Biochemist: The target is an ACB domain-containing protein: MVSAEFTAKADAVQNLTTKPSDDELLKLYGLYKQATVGDVNTDRPSAFDFKGKYKWDAWKALEGKSQEDAEAEYIEFASSLIEKYN

The starting antibody Fv, numbered sequentially along each chain, is: VH: QVQLVQSGAEVKKPGSSVKVSCKASGYTFRDYIKHWVRQAPGQGLEWMGEIFLKFGAADYNQRFKGRVTITADESTSTAYMELSSLRSEDTAVYYCARTITYLVYAFAIWGQGTLVTVSS VL: DIVMTQTPLSLSVTPGQPASISCRSSQSLLDDDGDINLHWYLQKPGQSPQLLIYEMKYRHSGVPDRFSGSGSGTDFTLKISRVEAEDVGVYYCMQSSQSPYTFGQGTKLEIK

Structure prediction before any mutation:
Amino acid sequence: MVSAEFTAKADAVQNLTTKPSDDELLKLYGLYKQATVGDVNTDRPSAFDFKGKYKWDAWKALEGKSQEDAEAEYIEFASSLIEKYN
Amino acid sequence: QVQLVQSGAEVKKPGSSVKVSCKASGYTFRDYIKHWVRQAPGQGLEWMGEIFLKFGAADYNQRFKGRVTITADESTSTAYMELSSLRSEDTAVYYCARTITYLVYAFAIWGQGTLVTVSS
Amino acid sequence: DIVMTQTPLSLSVTPGQPASISCRSSQSLLDDDGDINLHWYLQKPGQSPQLLIYEMKYRHSGVPDRFSGSGSGTDFTLKISRVEAEDVGVYYCMQSSQSPYTFGQGTKLEIK
Repeated sequence: MVSAEFTAKADAVQNLTTKPSDDELLKLYGLYKQATVGDVNTDRPSAFDFKGKYKWDAWKALEGKSQEDAEAEYIEFASSLIEKYN
Repeated sequence: QVQLVQSGAEVKKPGSSVKVSCKASGYTFRDYIKHWVRQAPGQGLEWMGEIFLKFGAADYNQRFKGRVTITADESTSTAYMELSSLRSEDTAVYYCARTITYLVYAFAIWGQGTLVTVSS
Repeated sequence: DIVMTQTPLSLSVTPGQPASISCRSSQSLLDDDGDINLHWYLQKPGQSPQLLIYEMKYRHSGVPDRFSGSGSGTDFTLKISRVEAEDVGVYYCMQSSQSPYTFGQGTKLEIK
């Protein structure tokens, strides 16, 4: 169960007027899924879902990380992006 | 500098084929999706298909699937679009384009366009 | 196929005045990540298209801040706060939510 702070950071990142880089967004995505779901529990997307493949790989790379650690890392990283992009 | 430079204009007869090239520079060719878009004189834009070398995949607008083939040569950083069984309504400017990034599918980089004229 | 419908198809604007172009999609362009797969292009006379706005609201590098985009899952608006002579051309919206990617029919902007 993620905290109110986690949810607030997720909302703030979504409202940025400058889009973070792909690598920054993939890191956010992976940590978000690891915090909210835990280890990857789906199959890798099909050949034509290129965006889905990148997102799944970012999540899969965090396999084994606890939901609590992923939440803390998400909050820290999201906060740094909010500061970077205002 | 990221650039897409296309082959020159062509005049073709109905029933023949055309192959337009698009040479890329300034980025890692296999890491970005290449798209083809055409525009008939005085008309709007029509997406024809895409190729993504990293995943070995090409996808086509079903309107053209039987007539269009999109390929790429990584060693020359060149994408190709071949349209067969040409008709007069295939007269158009053909553009190649690349996305902003590998995750954002807006077309930020466009070639200069290649006019293909199909006439008897 | 997702149908993209633009209005108006033609627009005549006095320099310095605002302009607004609408685009409607036949189905939602909102993805599971909260991104909206709607993009705006300008094709100036005799040129290739150029990207203005991507994913509904992000200005592409080098695009003046007088251009802005807004909308919801099926209804989108491109706004120009003060039209300049260099803004003439045909504006297209495009969806990249599903293949085949499709464009609106275009909106021609002219200076009167």

Nothing here is measured; all structures and outcomes come from a prediction model.

Heavy Y105 grazes target F50 and K51, light G34 grazes target Q14, and light Y58 rests against target K19. With heavy Y105F plus light G34K and Y58R, would the antibody hold on more firmly?

Structural biologist: No, about as firmly, the model predicts, so the start remains our template. Light K34 meets target Q14, but light R58 puts positive charge beside target K19, and light D35 loses its salt bridge to target K51. These effects may cancel.

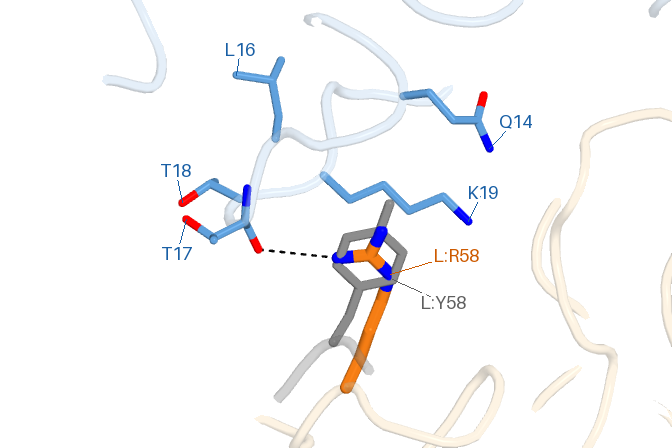
Light Y58R near target K19, with the old side chain gray, the new orange and target residues blue. Only one of the repeated predictions is pictured each time, with dashes for its possible hydrogen bonds; the text goes by what most predictions agree on, which may be fewer bonds.

Biochemist: Heavy F55, in CDR-H2, lies against target F50, K53 and Y54. Light D31 pairs with target K51, and light framework Y54 brushes target K19. Is heavy F55R with light D31P and Y54D tighter or looser?

Structural biologist: Far looser by prediction, with no reliable pose. Losing both aromatic packing and a salt bridge could be responsible.

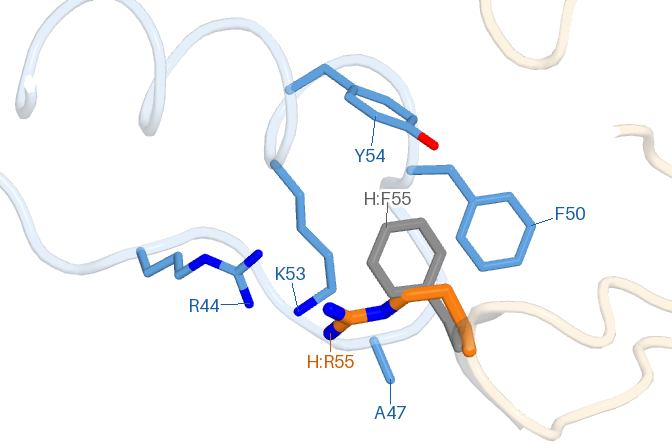
Heavy F55R overlaid on the template's pose, near target F50, K53 and Y54.

Biochemist: Heavy F52 also touches target F50 and Y54. Are heavy F52R and F55W with light G34Y worth it?

Structural biologist: Probably not; predicted binding falls. Heavy W55 keeps its partners and light Y34 hardly reaches target Q14, but heavy R52 loses target Y54, suggesting poorer coverage of that aromatic patch.

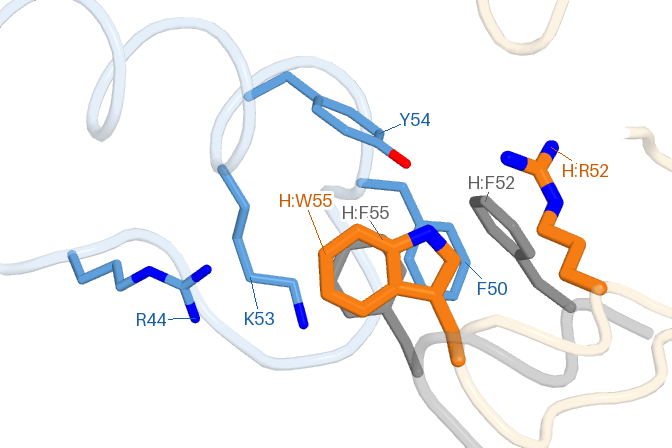
Heavy F55W and F52R near target F50 and Y54.

Biochemist: Heavy T101, in CDR-H3, hydrogen-bonds to target D22, while light D32, in CDR-L1, has no steady partner. Would heavy F52Y and T101S with light D32E and Y58F grip more firmly?

Structural biologist: Yes, in the model, and this mutant becomes the template. Heavy Y52 hydrogen-bonds to target Y54, and heavy S101 keeps its bond. The longer light E32 reaches target K55 for a salt bridge, and light F58 covers target T17, T18 and K19. Any of these could contribute.

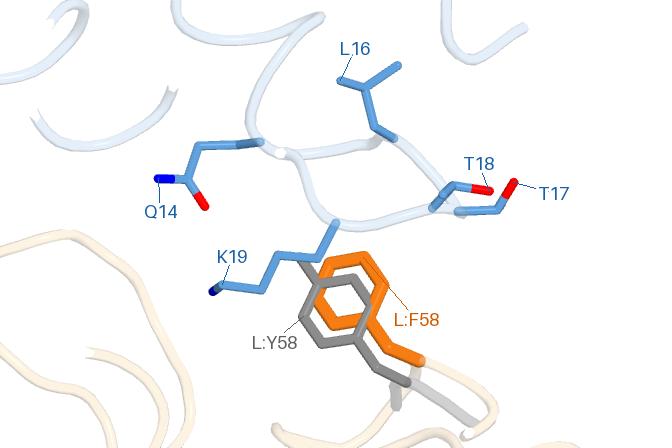
Light Y58F near target T17, T18 and K19.

Biochemist: Heavy L103 nestles against target D22, L26 and Y54, and light E55, in CDR-L2, pairs with target K19. Is heavy L103K with light E55W and F58E tighter or looser?

Structural biologist: Much looser, as modelled, and its placement is uncertain. Burying lysine's charge and removing a salt bridge are plausible causes.

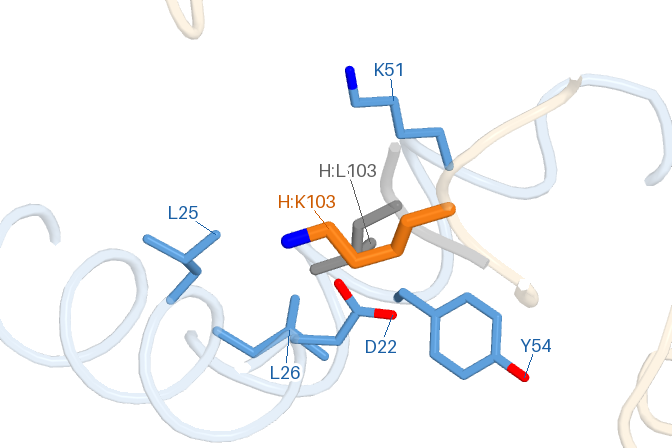
Heavy L103K near target D22, L26 and Y54.

Biochemist: Heavy K54 hydrogen-bonds to target Y54, and heavy Y105 now leans on target K51. Are heavy Y52L, K54Y and Y105F worthwhile?

Structural biologist: Probably not; binding is expected to drop. All three still touch the target, but heavy positions 52 and 54 lose their hydrogen bonds, as does the heavy L103 backbone with target K51. Together, those losses may explain it.

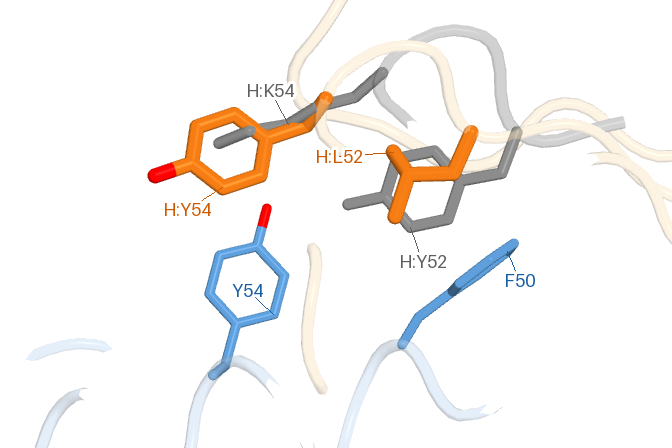
Heavy Y52L and K54Y near target F50 and Y54.

Biochemist: Heavy Y102 contacts target D22, L26 and Y54 and hydrogen-bonds to target D23. Would heavy Y102A hold more firmly?

Structural biologist: Yes, the predicted hold is firmer, and it becomes the template. Alanine keeps the backbone bond to target D22 and contact with target Y54, while heavy L103 gains target L25. Removing the ring may let that leucine settle deeper.

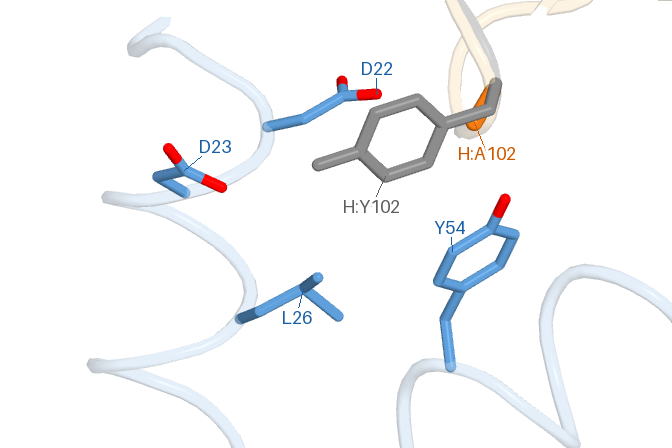
Heavy Y102A near target D22, D23, L26 and Y54.

Biochemist: Light K57, in CDR-L2, bonds to the backbone of target Q14, and light Y54 now rests on target K19. Is heavy F55I with light Y54L and K57T tighter or looser?

Structural biologist: Far looser, the model says. Light L54 keeps its contact, but light T57 loses its bond and heavy I55 retains only target F50. Both probably lack the necessary reach.

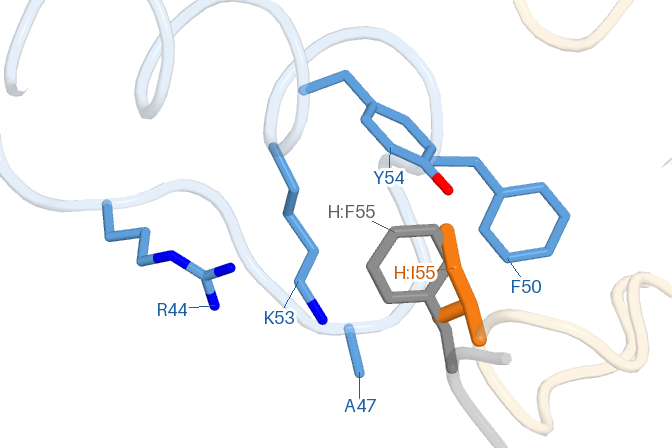
Heavy F55I near target F50, K53 and Y54.

Biochemist: Heavy I100 has no lasting contact, and light N37 skims target K51. Is heavy I100L with light N37L and K57R worth making?

Structural biologist: Probably, yes. A gain is predicted, and all three enter the template. Neither leucine adds contacts, but light R57 bonds to the backbones of target Q14 and L16. Arginine's broad, hydrogen-donating tip may suit that loop, though its effect isn't isolated.

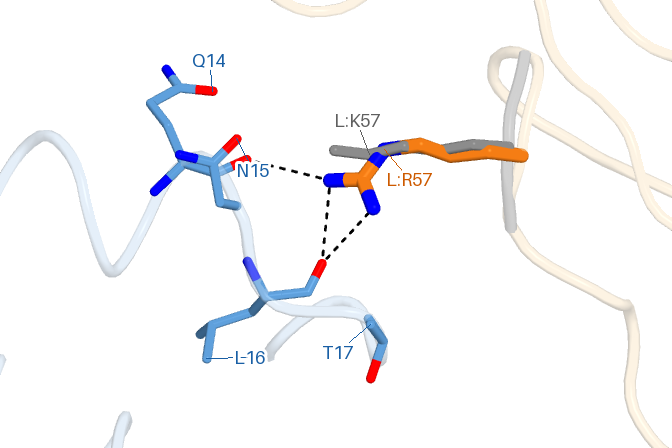
Light K57R near target Q14 and L16.

Biochemist: Would heavy F55I with light R57T and F58M, changing contacts at the aromatic patch and that loop, give a firmer hold?

Structural biologist: No, a far weaker one is predicted. Light M58 preserves the packing on target T17 through K19, so the likelier causes are light T57 losing the backbone bonds and heavy I55 losing target K53 and Y54.

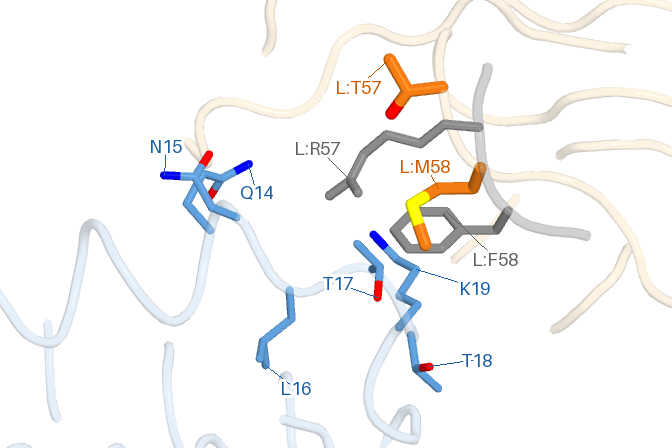
Light F58M and R57T near target Q14 through K19.

Biochemist: Heavy Y52 bonds to target Y54, heavy L103 sits against target L25 and L26, and light E32 pairs with target K55. Is heavy Y52W and L103R with light E32Y tighter or looser?

Structural biologist: Much looser by prediction, without a trustworthy pose. Arginine probably suits those leucines poorly, and tyrosine cannot form the salt bridge.

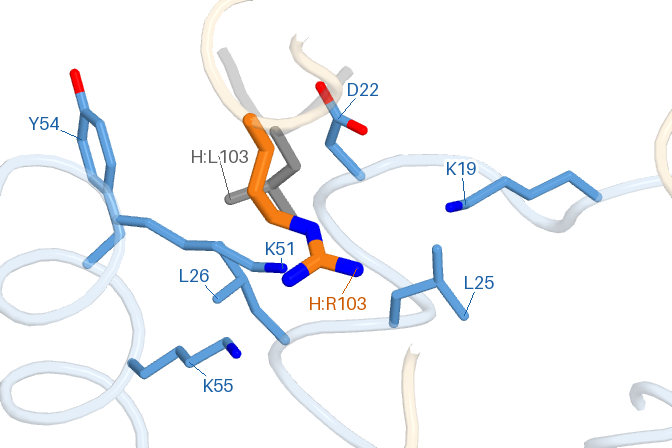
Heavy L103R near target D22, L25, L26 and K51.

Biochemist: What about heavy L103Y alone, in that same pocket? Worth it?

Structural biologist: Probably not; predicted binding falls sharply. Tyrosine keeps the backbone bonds and most contacts, trading target Y54 for target K55. That hardly explains so large a drop, though the ring may be too bulky.

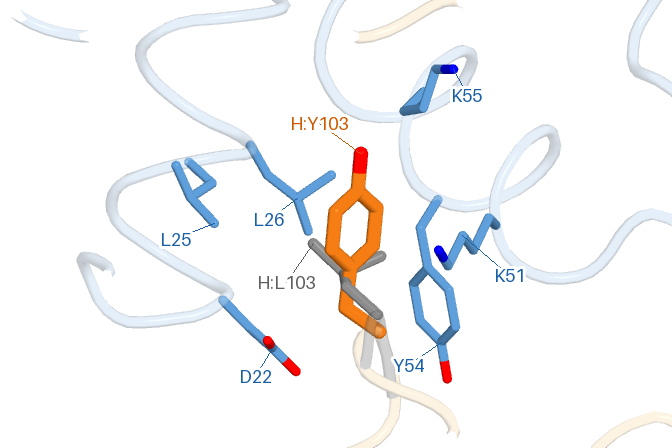
Heavy L103Y near target L25, L26, Y54 and K55.

Biochemist: Heavy A58 grazes target F48, heavy T99 has no stable contact, and light D35 now forms a salt bridge with target K19. Would heavy A58I and T99V with light D35N hold more firmly?

Structural biologist: Yes, according to the model, making this the template. Light N35 hydrogen-bonds to target K19 instead, and neither heavy mutation adds a partner. The contacts don't explain the gain.

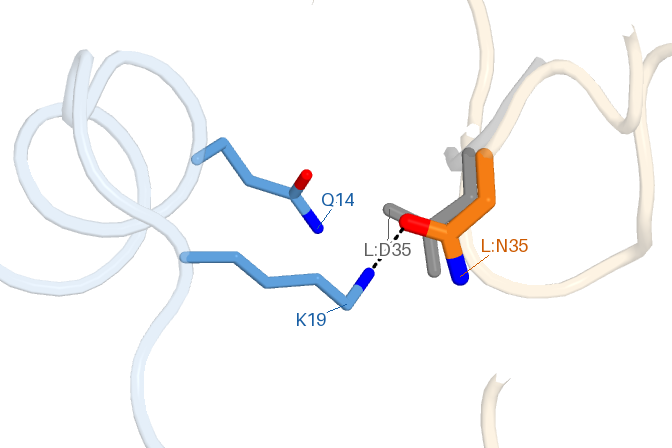
Light D35N near target Q14 and K19.

Biochemist: Heavy I33, in CDR-H1, brushes target F50, while heavy F55 and light F58 still cover patch and loop. Is heavy I33Y and F55W with light F58Q tighter or looser?

Structural biologist: Far looser, as computed, with no dependable pose. Larger rings may crowd target F50, and glutamine may cover the loop poorly.

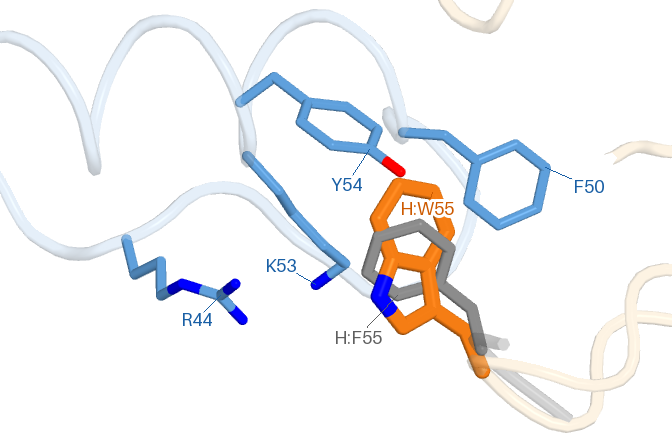
Heavy F55W overlaid on the template's pose, near target F50, K53 and Y54.

Biochemist: Heavy K54 both touches and hydrogen-bonds to target Y54. Is heavy K54L worth it?

Structural biologist: Not for binding; little change is expected, and the template stays. Leucine scarcely reaches target Y54, so the lysine's bond appears dispensable.

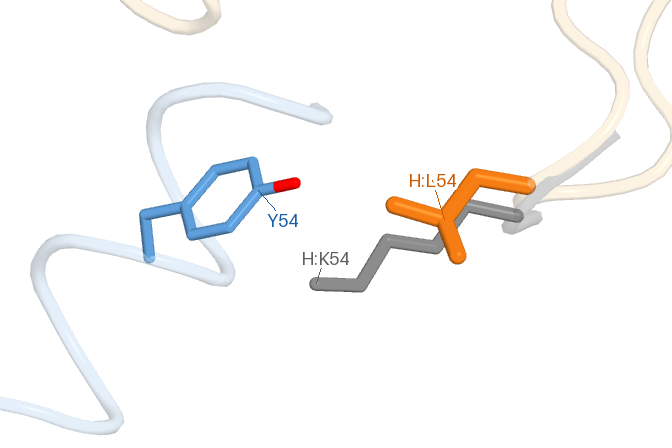
Heavy K54L near target Y54.

Biochemist: Heavy Y52 and F55 both engage target Y54, and light E32 still pairs with target K55. Would heavy Y52H and F55Y with light E32D grip more firmly?

Structural biologist: No, less firmly in the prediction. Both new rings lose target Y54, and the shorter light D32 loses the salt bridge. Even conservative mutations seem to upset the geometry.

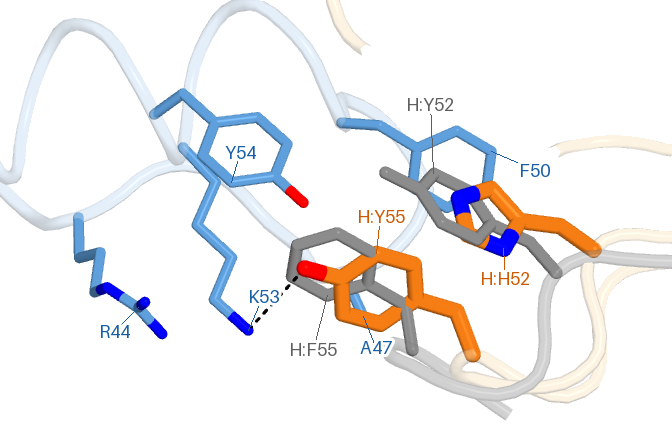
Heavy F55Y and Y52H near target F50, K53 and Y54.

Biochemist: Which design comes out best?

Structural biologist: The template carrying heavy F52Y, A58I, T99V, I100L, T101S and Y102A with light D32E, D35N, N37L, K57R and Y58F. It has a confidently modelled interface and far better predicted binding than the start: VH: QVQLVQSGAEVKKPGSSVKVSCKASGYTFRDYIKHWVRQAPGQGLEWMGEIYLKFGAIDYNQRFKGRVTITADESTSTAYMELSSLRSEDTAVYYCARVLSALVYAFAIWGQGTLVTVSS VL: DIVMTQTPLSLSVTPGQPASISCRSSQSLLDEDGNILLHWYLQKPGQSPQLLIYEMRFRHSGVPDRFSGSGSGTDFTLKISRVEAEDVGVYYCMQSSQSPYTFGQGTKLEIK

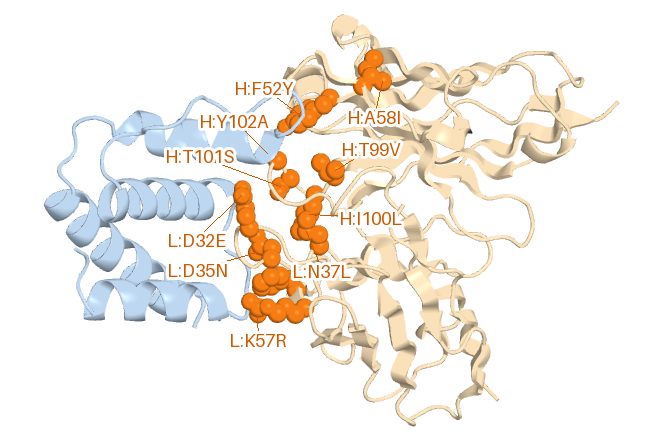
The final complex, target pale blue and antibody pale orange, with mutated side chains as orange spheres.

Biochemist: So what does this target want?

Structural biologist: The predictions favor leucine at heavy 103 against target L25 and L26, beside a small residue at heavy 102, with both backbones bonding to target D22. Single mutations support those choices.

Evidence from combined mutations favors heavy Y52 and F55 over target F50 and Y54, light R57 along the backbone of target Q14 and L16, and light F58 against target T17 through K19. Acidic light E32 and D33 meet target K55, while light E55 meets target K19.

Avoid bulky or positively charged residues at heavy 103, replacing heavy F55 or Y52, and shortening light E32 or R57.